Design review of a minibinder against a cupin protein

The target is a Cupin type-2 domain-containing protein from Flavobacteriales.

Target sequence: MIKSMISICTALLLSVTIQAQEYFNLNVLKNAAPDHNVNVHSLCSDSYESSYIIWVQDSVKPHYHAEHTELVYVLEGKGRFFIGDTSYLIKPGDYLRIPQGKIHSFKNNTENEVKVISIQTPEFKGKDRIWVEKQE

Starting binder sequence: QNESKEMGEASMQLYDILDDAFEQVKNDPEAYKELGKFEDAMEEADDLESILKIAEAVEEFVREYNAAAQ

The predicted pose of the binder on its target:
Amino acid sequence: MIKSMISICTALLLSVTIQAQEYFNLNVLKNAAPDHNVNVHSLCSDSYESSYIIWVQDSVKPHYHAEHTELVYVLEGKGRFFIGDTSYLIKPGDYLRIPQGKIHSFKNNTENEVKVISIQTPEFKGKDRIWVEKQE
Amino acid sequence: QNESKEMGEASMQLYDILDDAFEQVKNDPEAYKELGKFEDAMEEADDLESILKIAEAVEEFVREYNAAAQ
């Protein structure tokens, strides 16, 4: 355990590389925290957009973005995605556009995690996520 | 280092941590209200260190809550 952690850190330090922010093979990115309901790995961010890979084990509770459009493309897994009063059974290859202000949520009804790319436009700085069920 | 994308990543994870914490205390109005203060602090946080400190504080709050419930 300690040797594994030291080896990982040493390899990263010795192989100092500048990763290209313009190219990613999303299929080879793996969930480093599958014991968490949601894990997020950032890809790119500038004033025009922020991109993330998101893994979901169970669910994402109802919320909306007051100042962002969110684009979601399903890479792996299945589940039910809710947008406003409509829901969709999603699968790999599906694309969803979540307009500004639209309440959305997700439920994974399978044993397999869901992996998506999420693109927020404009830049997401971490604050534009407003809970709906908190009103109770 | 682009702090903006680290902020987005950490914030999304903190939202999930808060969602789980609210679920755990949903039947305890005082604890639920106390958790709301962490969410308010998150809304005012504007740097990565603050977000990470709030995440740690929420996890500690839940640990103490569960320990007291035993």

All structures and binding changes described here are computational predictions, not experimental observations.

1. Binding with asparagine in place of the binder's Glu9 is predicted to be weaker. Glu9, on helix 1, lies against the target's Val40 and hydrogen-bonds to both the backbone and side chain of its Ser42. The mutant has no reliable bound pose, so it is only an inference that the amide is poorly shaped to make those bonds. The starting design remains the template, the best design so far and the basis for the next mutant.

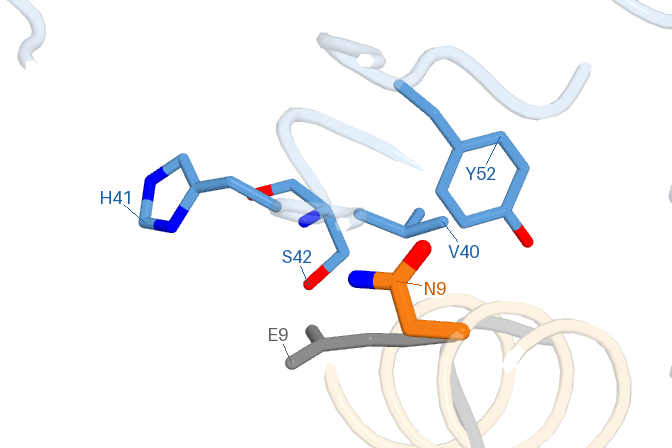
Asparagine (orange) in place of Glu9 (gray), overlaid on the template's pose, with target residues Val40, His41, Ser42 and Tyr52 in blue. These views use one predicted model apiece and draw its polar contacts as dashes; the text follows the consensus of the predictions, so the two can differ.

2. Predicted affinity with glycine in place of Asp19: improved. This helix 1 aspartate forms a salt bridge with target Arg129 and hydrogen bonds with target Lys61 and Trp131, whereas glycine only grazes the latter two. In exchange, binder Tyr15 and Leu18 settle against Trp131 and binder Asp20 pairs with Lys61, although binder Gln13 loses its hydrogen bond to target Asn39. Removing the side chain may let its neighbours close around the tryptophan. Gly19 joins the template.

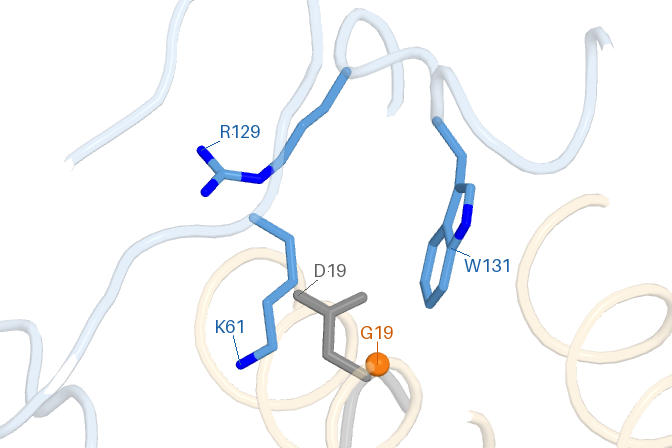
Glycine in place of Asp19, beside target Lys61, Arg129 and Trp131.

3. Think of phenylalanine in place of Glu6 as neutral for predicted binding. The helix 1 glutamate has no lasting contact with the target, while the ring reaches target Ser15 and Val16. Binder Lys5 trades contact with target Cys44 for a hydrogen bond to Ser42, and binder Glu39 comes near the like-charged target Glu133. Gains and losses may cancel, and the template keeps Glu6.

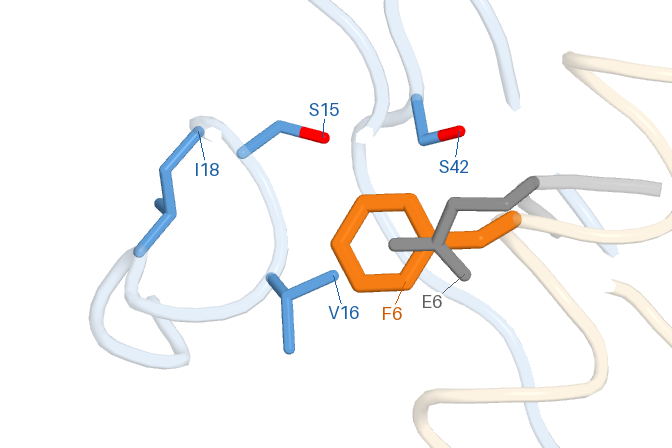
Phenylalanine in place of Glu6, with target Ser15, Val16, Ile18 and Ser42.

4. Binding with tyrosine in place of Gly8 is predicted to be far weaker. Gly8 sits on helix 1, just brushing target Tyr52, Phe124, Lys125 and Gly126. The mutant cannot be placed with confidence; the likely reason is that the helix passes too close to the target here to admit a ring. Gly8 stays.

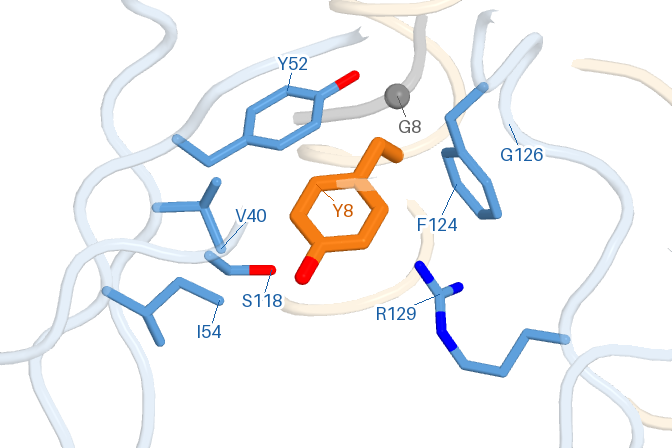
Tyrosine in place of Gly8, among target Val40, Tyr52, Phe124 and Gly126.

5. Computed affinity with serine in place of Tyr15: reduced. The tyrosine, on helix 1, rests against target Arg129 and Trp131, both good partners for an aromatic ring. Serine scarcely reaches either, and binder Leu18 also loses contact with Trp131. The missing packing probably accounts for the decline, and the template keeps Tyr15.

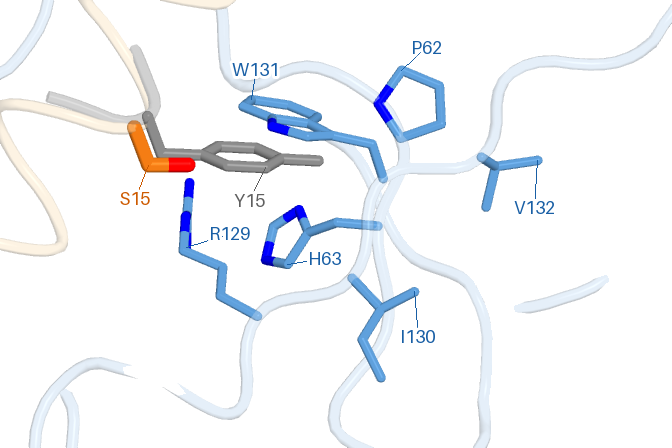
Serine in place of Tyr15, near target Arg129, Ile130 and Trp131.

6. Think of leucine in place of Tyr15, glutamine in place of Glu44 and glutamate in place of Asp46, together, as a large downgrade to predicted binding. In the template, Tyr15 leans on target Arg129 and Trp131, Glu44 on helix 2 skims target Lys127, and the loop residue Asp46 has no steady partner. No dependable pose emerges. Loss of the ring is a plausible cause, but the three effects cannot be separated, and none of the replacements is kept.

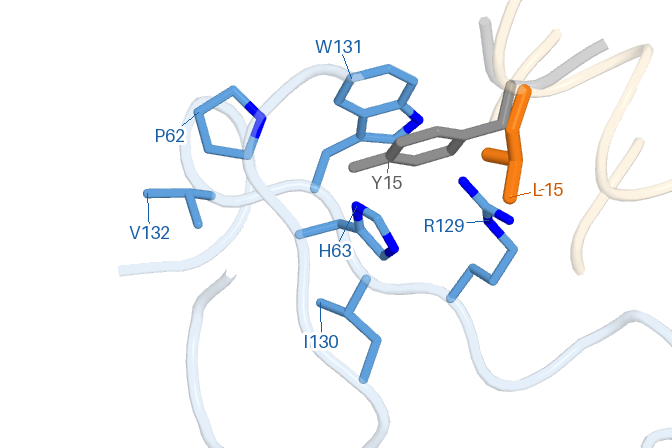
Leucine in place of Tyr15, near target Pro62, His63, Arg129 and Trp131.

7. Binding with leucine in place of Glu9 is expected to be far weaker. In this template the glutamate touches target Val40, His41 and Tyr52 while hydrogen-bonding to Ser42. The mutant's pose is uncertain, but a leucine side chain cannot form hydrogen bonds, which suggests that nonpolar bulk alone does not satisfy this part of the target strand. Glu9 stays.

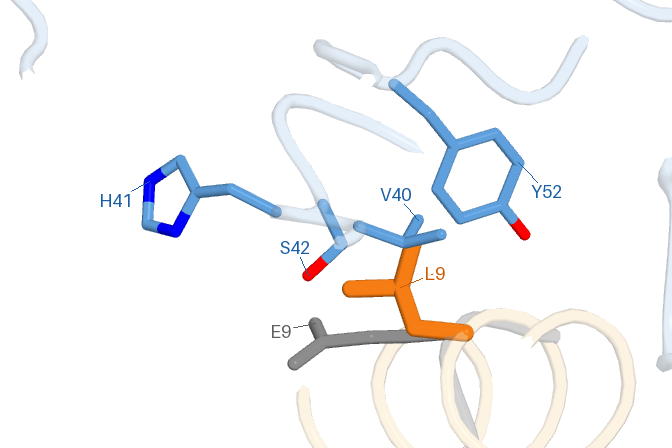
Leucine in place of Glu9, overlaid on the template's pose beside target Val40, His41, Ser42 and Tyr52.

8. Predicted affinity with lysine in place of Tyr15, lysine in place of Tyr32 and valine in place of Glu43: greatly reduced. On helix 2 of the template, Tyr32 has no stable target contact and Glu43 bonds through its backbone to target Lys127. Lysine at position 15 would remove the ring and put a positive charge near target Arg129. With no trustworthy pose and several replacements at once, the cause remains open. The template is unchanged.

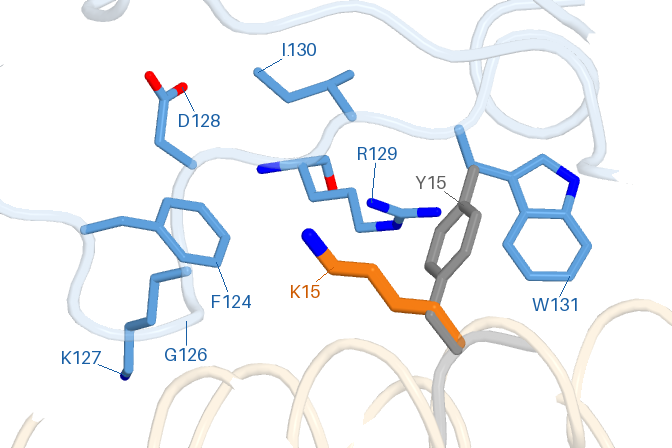
Lysine in place of Tyr15, overlaid on the template's pose near target Lys127, Arg129 and Trp131.

9. Think of tyrosine in place of Glu44 as a downgrade to modelled binding. Either side chain makes only glancing contact with target Lys127, but the mutant loses the hydrogen bond between that lysine and the backbone of binder Ala45. The ring may disturb the end of helix 2, or the negative charge may help hold the lysine nearby. Glu44 stays.

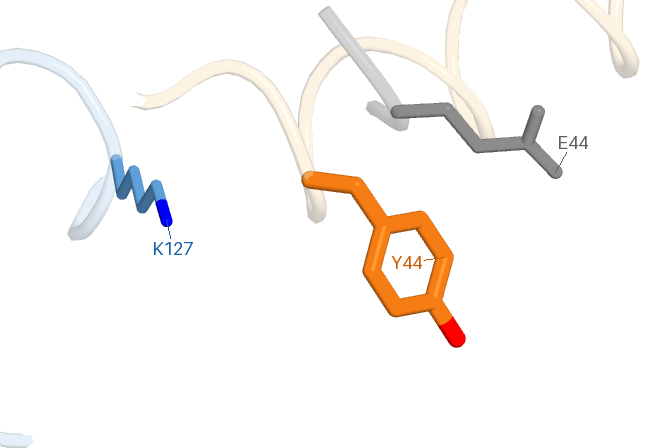
Tyrosine in place of Glu44, beside target Lys127.

10. Binding with asparagine in place of Gln13 is predicted to be stronger. Both amides sit against target Val40 and hydrogen-bond to its backbone. The gains come further along helix 1, where Asp16 now bonds to the backbone of target Val38 and Ile17 meets target His36. A side chain one carbon shorter may draw the helix closer while keeping the same bond. Asn13 joins the template.

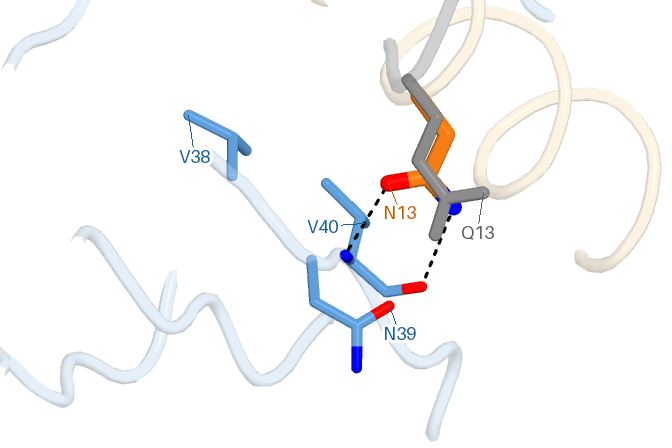
Asparagine in place of Gln13, alongside target Val38, Asn39 and Val40.

11. Computed affinity with isoleucine in place of Ser11: reduced. The helix 1 serine contacts Gly126 in a target loop, and isoleucine contacts both that residue and the adjacent Lys127. Nothing is visibly lost, so the contacts do not explain the result. The template keeps Ser11.

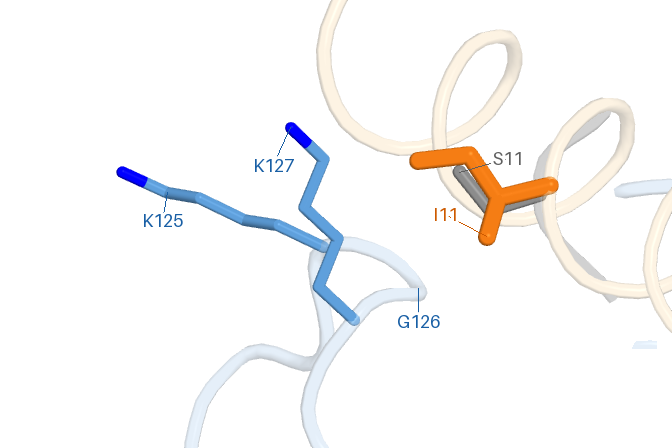
Isoleucine in place of Ser11, facing target Lys125, Gly126 and Lys127.

12. Think of methionine in place of Lys5 as a neutral replacement for predicted binding. Both long side chains extend from helix 1 along target Ser42, Cys44 and Ser45. Lysine's hydrogen bond to the backbone of target Leu43 gives way to one between the methionine backbone and Ser42. Packing seems to matter more than charge here. Lys5 stays.

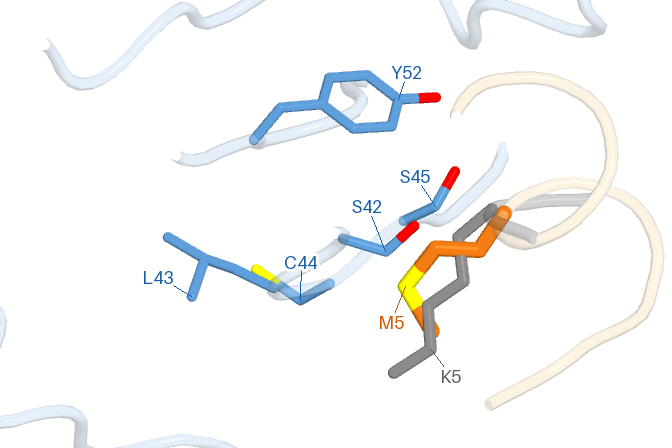
Methionine in place of Lys5, along target Ser42, Leu43, Cys44 and Ser45.

13. Binding with tryptophan in place of Gly8 is predicted to be far weaker. Glycine fits lightly against target Tyr52 and the loop from Phe124 to Gly126, while the mutant finds no convincing pose. As with tyrosine, a bulky ring probably holds helix 1 away from the surface. The template keeps Gly8.

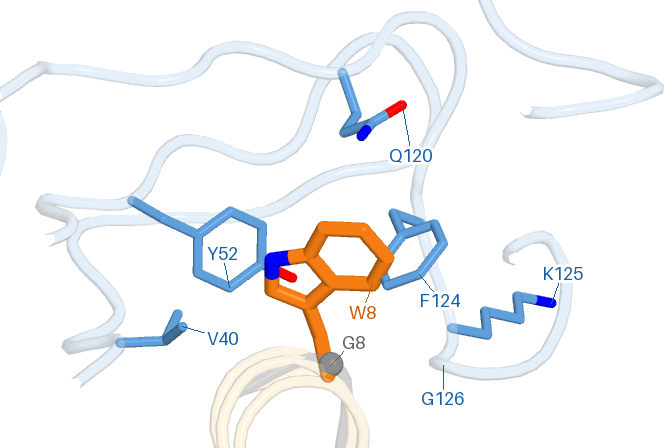
Tryptophan in place of Gly8, overlaid on the template's pose among target Val40, Tyr52, Phe124 and Gly126.

14. Predicted affinity with serine in place of Glu9: essentially unchanged. Serine keeps the contact with target Val40 and a hydrogen bond to Ser42, and touches Tyr52, but gives up His41 and the bond to the Ser42 backbone. The backbone of binder Lys5 gains a bond to Ser42, while binder Phe22 leaves target Lys134. The hydroxyl apparently supplies a bond that leucine cannot and that asparagine may position badly. The template keeps Glu9.

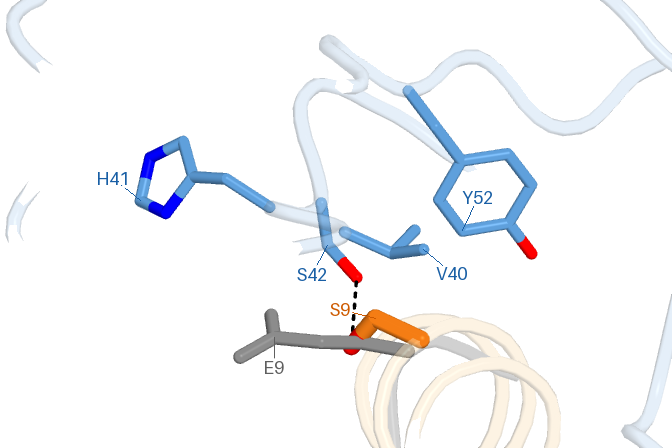
Serine in place of Glu9, beside target Val40, His41, Ser42 and Tyr52.

15. Think of leucine in place of Met7, asparagine in place of Asp16 and leucine in place of Glu39, together, as an upgrade to predicted binding. On helix 1, Met7 grazes target Lys125 and Gly126, and Leu7 only the former. Asn16 still rests on target Val38 but gives up the aspartate's hydrogen bond to it, its contacts with Asn37 and its salt bridge to Lys61. Binder Asp20 switches from Lys61 to Asn37. On helix 2, position 39 exchanges a salt bridge with target Lys134 for packing against Trp131, and binder Phe22 also leaves Lys134. Nonpolar cover for the tryptophan may outweigh the lost charge pairs, though no single replacement can take the credit. All three join the template.

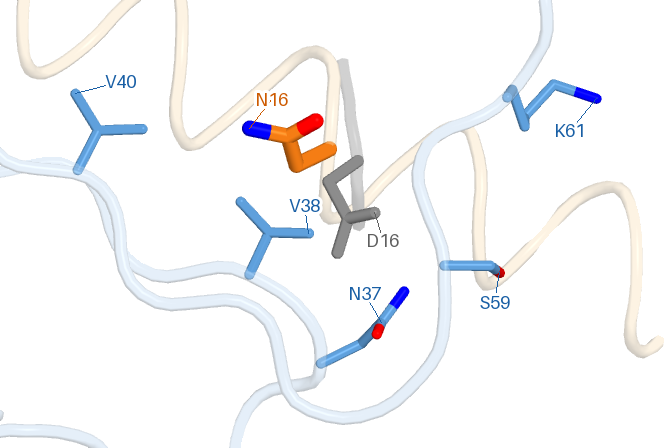
Asparagine in place of Asp16, near target Asn37, Val38 and Lys61.

16. Binding with glycine in place of Ser4 is predicted to be about the same. The serine, early in helix 1, hydrogen-bonds to target Glu123. Glycine makes no persistent contact, while binder Lys5 gains one with target Leu43. The lost bond appears to be minor or easily offset. Ser4 stays.

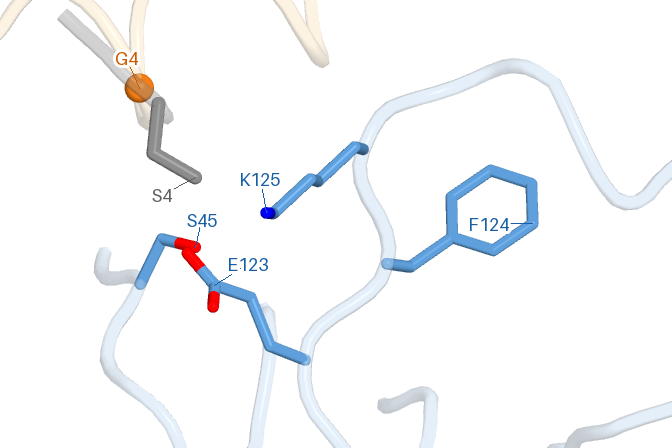
Glycine in place of Ser4, with target Ser45, Glu123, Phe124 and Lys125.

17. Computed affinity with isoleucine in place of Ser11, on the current template: improved. Isoleucine again adds target Lys127 to serine's contact with Gly126. This time binder Tyr15 also packs against Lys127 and the backbone of binder Met42 bonds to it, while binder Ser4 loses its bond to target Glu123. The template differs from that of mutant 11 only by Leu7, Asn16 and Leu39, which may seat the binder so that isoleucine can help enclose the lysine. Ile11 is kept.

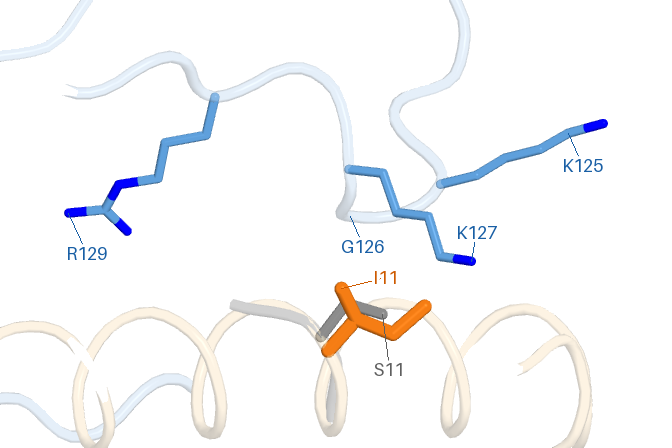
Isoleucine in place of Ser11, facing target Lys125, Gly126, Lys127 and Arg129.

The best design overall is mutant 17, which carries Leu7, Ile11, Asn13, Asn16, Gly19 and Leu39. It is predicted to bind far better than the starting design, and its interface is modelled with confidence.

Final binder sequence: QNESKELGEAIMNLYNILGDAFEQVKNDPEAYKELGKFLDAMEEADDLESILKIAEAVEEFVREYNAAAQ

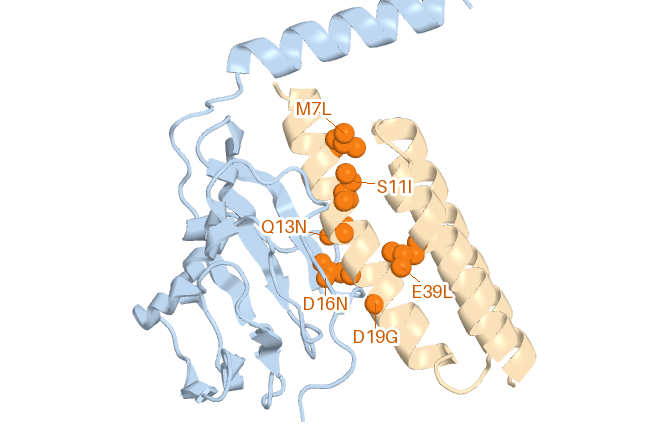
The final complex, with the target in pale blue, the binder in pale orange and the side chains that differ from the start as orange spheres.

The predictions favor a binder whose first helix lies close along the target's strand from Val38 to Ser45 and the loop from Phe124 to Trp131. Facing the strand, the binder does well with a long side chain at position 5 (lysine or methionine), glutamate or serine at 9 to bond with target Ser42, and asparagine at 13 to bond with the backbone of target Val40. Binder Met12 sits against target Val40, Tyr52 and Phe124 in both the starting and final designs, although alternatives are untested.

Around target Trp131, the predictions favor the ring of binder Tyr15, glycine at 19 and nonpolar neighbours such as Phe22 and Leu39, the former never varied and the latter tested only in combination. Target Lys127 is held by the binder's backbone at positions 42, 43 and 45 and flanked by Tyr15 and Ile11, with isoleucine helping only in the template that carries Leu7, Asn16 and Leu39. The replacements to avoid are large rings in place of Gly8, leucine or asparagine in place of Glu9, tyrosine in place of Glu44, and a small side chain in place of Tyr15, where leucine and lysine are also suspect.